# Interface mutations in a nanobody designed against a DUF4143 protein

The starting design is a 125-residue nanobody, modelled with CDR2 and CDR3 lying against strands and nearby loops of a Corynebacterium DUF4143 domain-containing protein.

Target sequence: MLGANNQKLKEDLLTTGFLFESAVVHDLRIMVEALGGKIYHYRDSNGHEIDAVLTFPDGRWAAVEIKLGAKAALNAQDSLKKAVAQIKAAQPPAFLAIISGNGPTLTLGENTITFPLSSLGWHGK

Starting design: QVQLVESGGGLVQTGGSLRLSCAASGRTFSINNMGWFRQAPGKEREFVSSINGNGGIMFYANSVKGRFTISRDNAKNTVYLQMNSLKAEDTAVYYCAADTTEGSLRPEEEDFEYWGQGTQVTVSS

In silico complex, binder last:
Amino acid sequence: MLGANNQKLKEDLLTTGFLFESAVVHDLRIMVEALGGKIYHYRDSNGHEIDAVLTFPDGRWAAVEIKLGAKAALNAQDSLKKAVAQIKAAQPPAFLAIISGNGPTLTLGENTITFPLSSLGWHGK
Amino acid sequence: QVQLVESGGGLVQTGGSLRLSCAASGRTFSINNMGWFRQAPGKEREFVSSINGNGGIMFYANSVKGRFTISRDNAKNTVYLQMNSLKAEDTAVYYCAADTTEGSLRPEEEDFEYWGQGTQVTVSS
């Protein structure tokens, strides 16, 4: 009984992480498409991944990683930068972002910010 | 439906150049990523290059980096592959491909829904 409950709990936690990522991507897509842009995911044969790459008609683009846990979000900068380095583009990325479930809002270095989903707001005026 | 028609193939000497074109017709407003693949006799079809919907992000196979350049003209619904410094190893049938759904920024071969008939490129010594 307890072993089966632990397995179910692990499956539920994995599902929660997937649902969180899906919810964030959904919100980002609505915002990006309202601005005429497109959203992609990125994965290469070397295992680099980016949860969302935002592209806009003027050629600007951004890379977004999504980490439910605050600690994972604070530690995601290096892997995100390595994945972004694999992308050949006409322009450097406008920004890098790491969206968390409940982490702090911080600048993590050159052009990289982290913030919780509740801070997500697009004011495309 | 989307139709893709390649042109620009032919016979060229080592060190020469060719420019392939791929014109899309039909429901072209739905096209997102476009790419080039090639297949030499007796070998599996392999990725050459791809370009995202707005043309700002490009990918290249290692074997063609620095020699080939992909571009697109969305007003003409056409993607191009400029092939410079051609080698005997570049001899293949070149296929244009397109997808119409959101997806990976770097699509795998299986992600492309539409394919052209191919154009032969032959590089002679």

Structures and effects on binding are a prediction model's judgements, not measurements. Numbering is sequential along each chain and follows no antibody scheme.

In CDR2, Ile57 and Phe59 together cover target Tyr42, Trp61 and Ile87. In CDR3, Gly103 and Leu105 form backbone hydrogen bonds with target His41. Each mutant is made from and compared with the incumbent, the best design so far.

## 1. G56I and I57L

Given G56I and I57L, the model would expect improved binding. Position 56 trades a backbone hydrogen bond with target Ala90 for packing against target Gly59 and Trp61. Leu57 still contacts target Trp61 and Ile87 and adds Thr55. Fuller hydrophobic coverage of the tryptophan may explain the gain. Both mutations are carried forward.

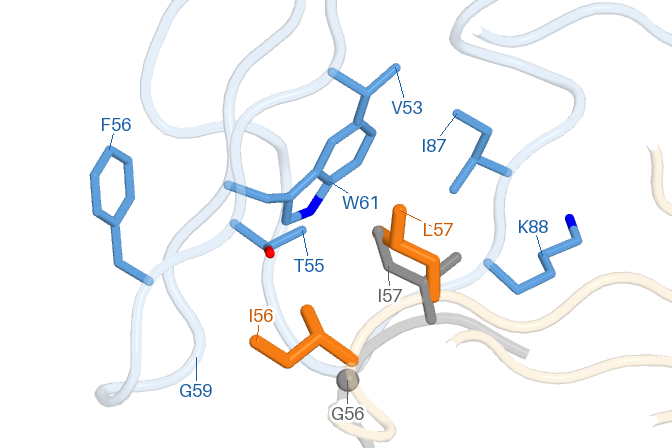
G56I and I57L, with old side chains gray and new ones orange, beside target Thr55, Gly59, Trp61 and Ile87 in blue. These views use one predicted model apiece and draw its polar contacts as dashes; the discussion ignores those that don't recur across predictions.

## 2. N54D, E108L and E109D

It would seem that N54D, E108L and E109D leave predicted affinity higher. Asp54 preserves the hydrogen bond to target Thr55. Leu108 gives up hydrogen bonds to target Ser45 but removes a negative charge beside target Asp44, while Asp109 loses the salt bridge to target Arg43. Reduced repulsion may contribute, although no mutation is isolated. All three are kept.

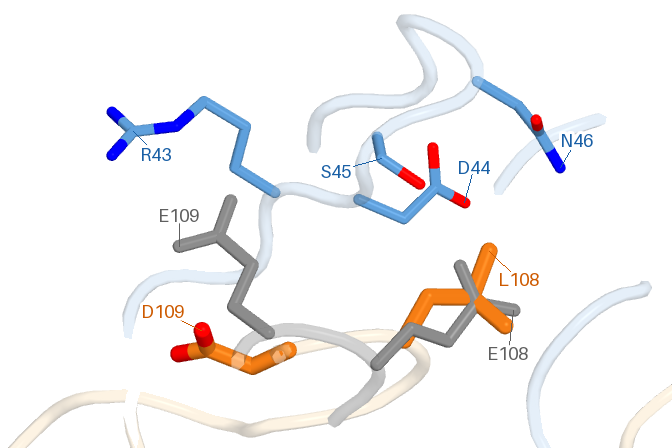
E108L and E109D near target Arg43, Asp44 and Ser45.

## 3. D54Q and M58F

For this binder, D54Q with M58F is predicted to hinder binding. Gln54 still bonds to target Thr55 and reaches Lys38, while Phe58 reproduces methionine's contacts with target Lys88 and Ala89. Binder Pro107 leaves target Asp44. Removing an acid near a lysine may be costly, but the contacts offer no clear cause.

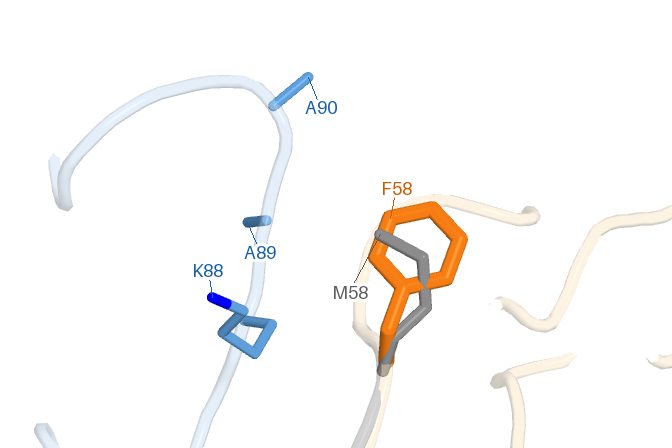
M58F beside target Lys88, Ala89 and Ala90.

## 4. I56V, L57I and G103D

The binder bearing I56V, L57I and G103D is modelled to engage the target less tightly than the incumbent does. All three positions retain their partners, and Ile57 adds target Val53, so the contacts leave the decline unexplained.

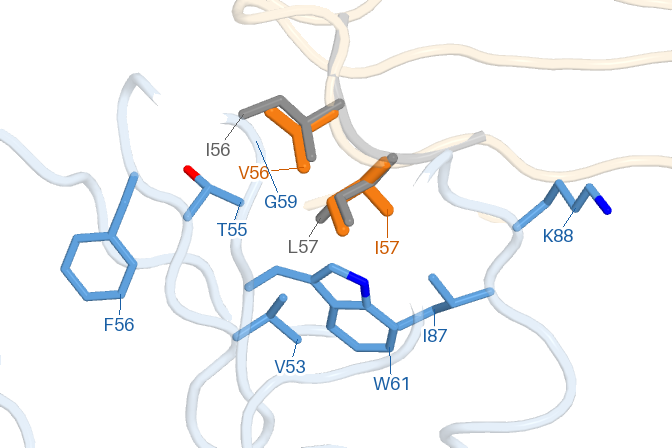
I56V and L57I near target Val53, Thr55, Trp61 and Ile87.

## 5. L105I and L108Y

In our computational screen, L105I with L108Y is predicted to leave binding about unchanged. Ile105 stays against target Tyr40 and Tyr42, losing Val53 but gaining a backbone bond with Arg43. Tyr108 remains on target Asp44 and adds a hydrogen bond to Gln86. The changes may be minor or may cancel, and neither is retained.

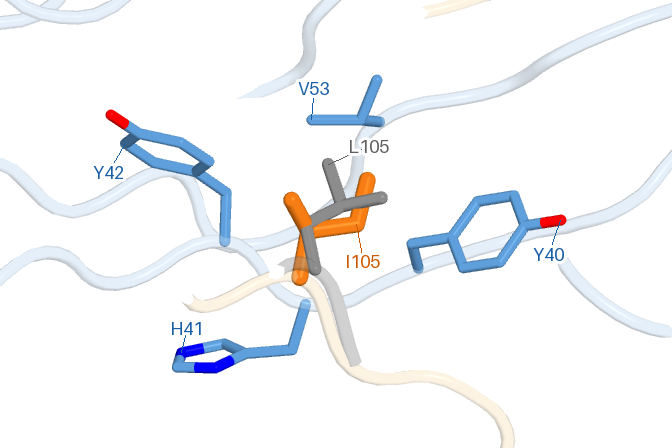
L105I beside target Tyr40, His41, Tyr42 and Val53.

## 6. N52Y and P107L

Given N52Y and P107L, the model would expect greatly diminished binding. In CDR2, Tyr52 loses asparagine's hydrogen bond to target Tyr40 and finds no lasting partner. In CDR3, Leu107 keeps target Asp44 but loses proline's contact with Tyr42. Loosening the hold on both tyrosines plausibly accounts for the drop.

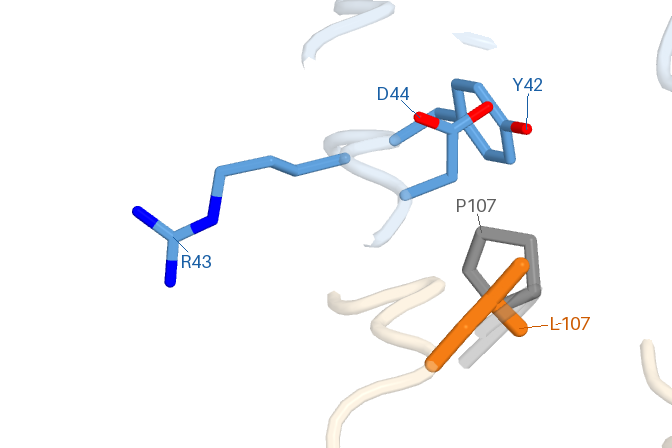
P107L near target Tyr42, Arg43 and Asp44.

## 7. N52I, L57I, G103D and S104K

It would seem that N52I, L57I, G103D and S104K leave computed affinity much lower. Ile52 touches target Tyr40 but cannot supply asparagine's hydrogen bond, a possible cause. Positions 57 and 104 keep similar contacts. A new salt bridge from Asp103 to target Arg29 and new bonds from binder Arg106 to target His41 do not compensate.

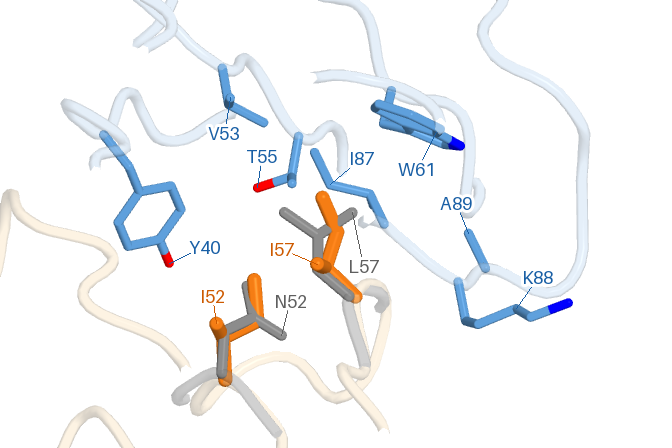
N52I and L57I near target Tyr40, Thr55 and Trp61.

## 8. D54N, L57I, M58K and G103D

For this binder, combining D54N, L57I, M58K and G103D is expected to hinder binding severely. Hydrogen bonds at positions 54, 58 and 103 persist, and Ile57 adds target Val53. Lys58 loses methionine's contact with target Ala89 and brings positive charge near target Lys88. Repulsion is plausible, though its share is unknown.

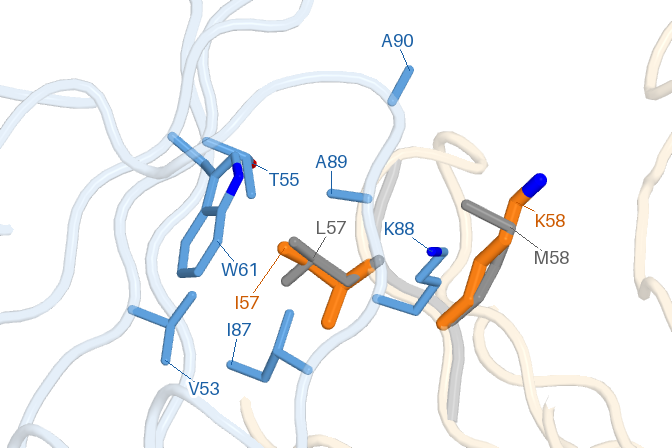
L57I and M58K near target Trp61, Ile87, Lys88 and Ala89.

## 9. D54F and G103H

The binder bearing D54F and G103H is predicted to hold the target less tightly than the incumbent does. Phe54 replaces the hydrogen bond to target Thr55 with broad packing that includes target Lys38 and Pro57. His103 keeps its backbone bond and adds target Arg29, while binder Met58 loses target Ala89. The added packing may not repay the lost polar interaction.

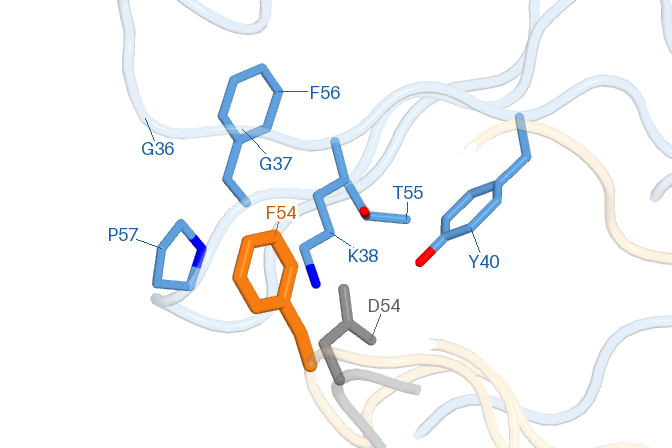
D54F beside target Lys38, Thr55, Phe56 and Pro57.

## 10. N32D, M58Y and L105V

In our screen, N32D, M58Y and L105V are predicted to weaken binding sharply. CDR1 position 32 only grazes target Tyr40 before and after, and Tyr58 keeps methionine's partners. Val105 loses target Val53 and gains a backbone bond with Arg43, as Ile105 does in the roughly neutral mutant 5. These contacts do not explain so large a fall.

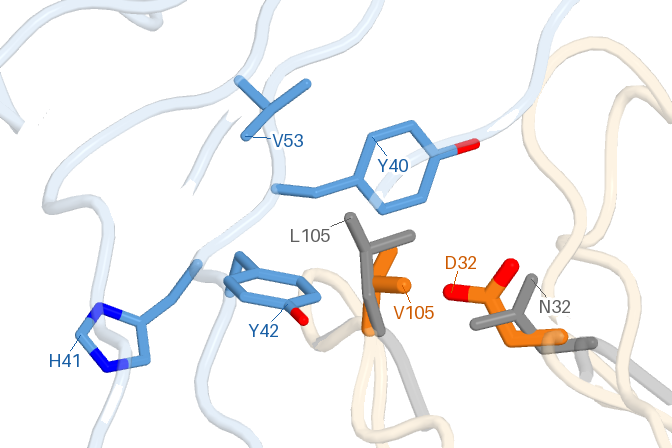
N32D and L105V near target Tyr40, Tyr42 and Val53.

## 11. D54N, I56N, L57I and L108E

Given D54N, I56N, L57I and L108E, the model would expect far poorer binding. Asn54 still bonds to target Thr55, but Ile57 withdraws from it. Asn56 exchanges packing on target Thr55 and Trp61 for bonds to the target backbone. Glu108 and binder Pro107 both disengage. Lost hydrophobic contact in both loops probably outweighs the new polar bonds.

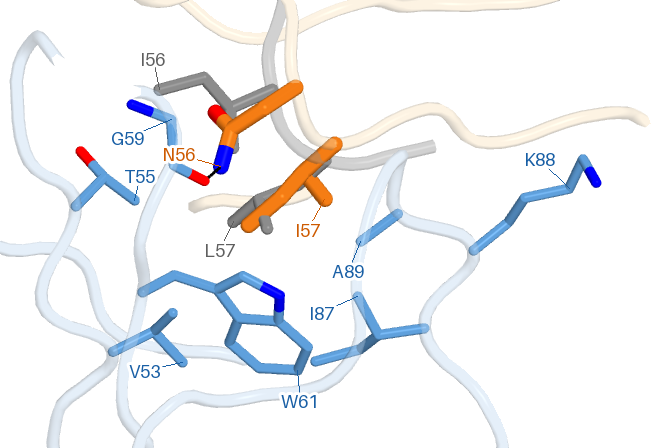
I56N and L57I near target Thr55, Gly59 and Trp61.

## 12. G55S, I56G and L108E

It would seem that G55S, I56G and L108E leave modelled affinity lower. Ser55 gains target Thr55, but Gly56 surrenders isoleucine's packing on target Thr55, Gly59 and Trp61, a likely cost. Binder Asp54 swaps its hydrogen bond for a salt bridge to target Lys38. Glu108 regains bonds to target Ser45, beside the like-charged Asp44.

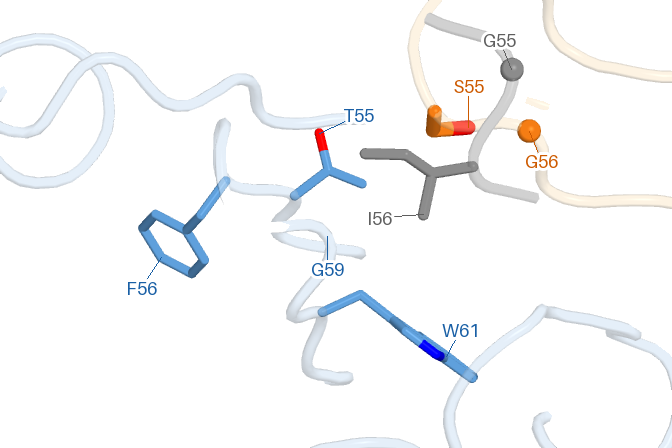
G55S and I56G near target Thr55, Gly59 and Trp61.

## 13. I56L, G103I, L105A and L108F

For this binder, I56L, G103I, L105A and L108F together hinder predicted binding. Leu56 misses target Trp61, and Ala105 no longer covers target Tyr40, Tyr42 or Val53. Positions 103 and 105 both lose their backbone bonds to target His41. New contacts from Ile103 to target Ile39, and from Phe108 to target Tyr42 and Arg43, apparently fall short of replacing these.

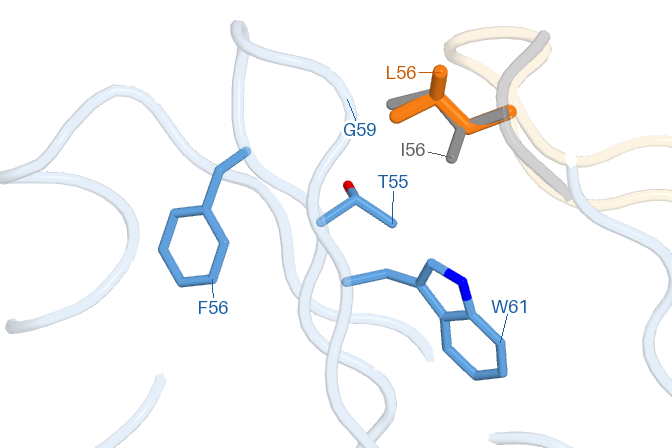
I56L beside target Thr55, Gly59 and Trp61.

## 14. I56V, L57I, F59R and L108I

The binder bearing I56V, L57I, F59R and L108I is expected to engage less tightly than the incumbent. Positions 56 and 57 keep their partners, but Arg59 loses phenylalanine's contact with target Ile87. The binder also repositions, with Ile108 taking over backbone pairing to target His41 from Gly103 and Leu105. Either disruption could contribute.

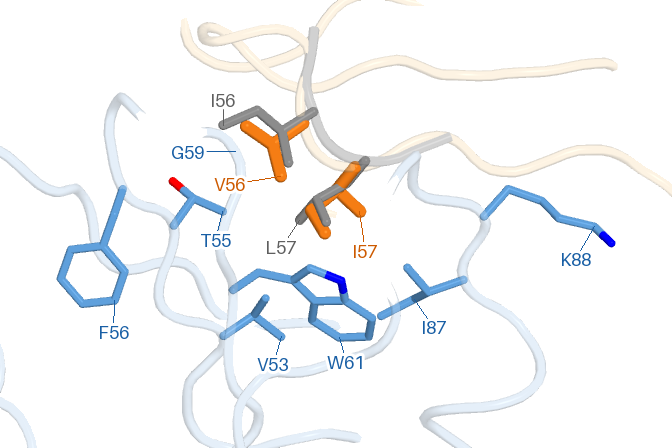
I56V and L57I near target Val53, Trp61 and Ile87.

## 15. G53L, G103Y, L108E and E113D

In our screen, G53L, G103Y, L108E and E113D are predicted to strengthen binding. Leu53 reaches target Lys38, where glycine has no stable contact. Tyr103 preserves the backbone bond to target His41, lies against target Arg29 and Ile39, and hydrogen-bonds to Glu33. Glu108 bonds to target Ser45 despite nearby Asp44, and position 113 remains unengaged. Filling space beside the former glycines may underlie the gain. All four are kept.

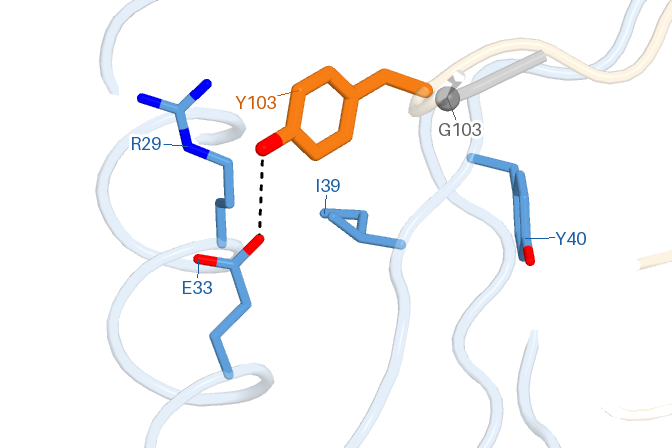
G103Y beside target Arg29, Glu33 and Ile39.

## 16. N33I and I56Q

Given N33I and I56Q, the model would expect diminished binding. Ile33 in CDR1 loses a marginal contact with target Tyr40. Gln56 bonds to the backbone of target Phe56 but abandons Thr55 and Trp61, and binder Asn52 releases target Tyr40. A polar residue again appears to suit binder position 56 poorly.

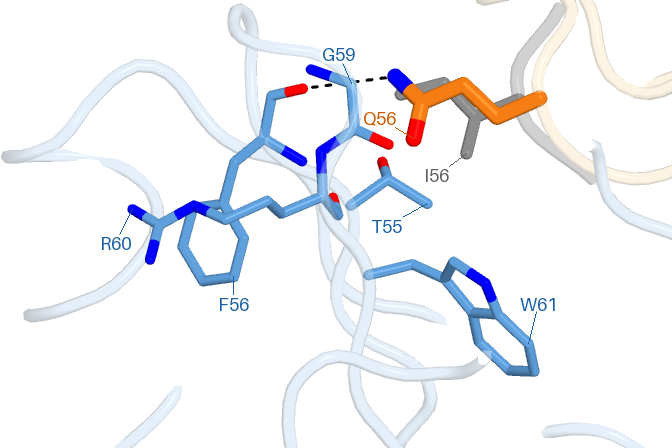
I56Q beside target Thr55, Phe56, Gly59 and Trp61.

## The final design and what the target favors

Mutant 15 is the best overall, with a confidently modelled interface and far better predicted binding than the start. It carries G53L, N54D, G56I, I57L, G103Y, E109D and E113D, with position 108 back at glutamate.

Final design: QVQLVESGGGLVQTGGSLRLSCAASGRTFSINNMGWFRQAPGKEREFVSSINLDGILMFYANSVKGRFTISRDNAKNTVYLQMNSLKAEDTAVYYCAADTTEYSLRPEDEDFDYWGQGTQVTVSS

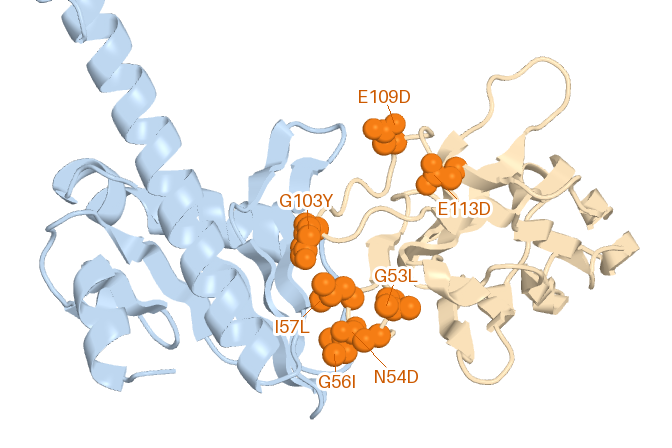
The final complex, with the target pale blue, the binder pale orange and side chains that differ from the start as orange spheres.

Because mutations come in groups, preferences at single positions are inferences. In CDR2, the predictions favor hydrophobic Ile56, Leu57 and Phe59 over the patch around target Trp61 and Ile87, with Met58 along target Lys88 and Ala89 and Leu53 against target Lys38. Small polar Asn52 and Asp54 supply hydrogen bonds to target Tyr40 and Thr55, respectively.

In CDR3, they favor backbone pairing of positions 103 and 105 with target His41, a tyrosine at 103 reaching target Arg29 and Glu33, a leucine-sized residue at 105 on target Tyr40 and Tyr42, and proline at 107. Position 108 appears more permissive.

The predictions disfavor combinations that shrink Ile56 or make it polar, replace Asn52, shorten Leu105, return to Ile57, or put positive charge at binder position 58 or 59. Extra hydrogen bonds and salt bridges do not rescue such designs in the model.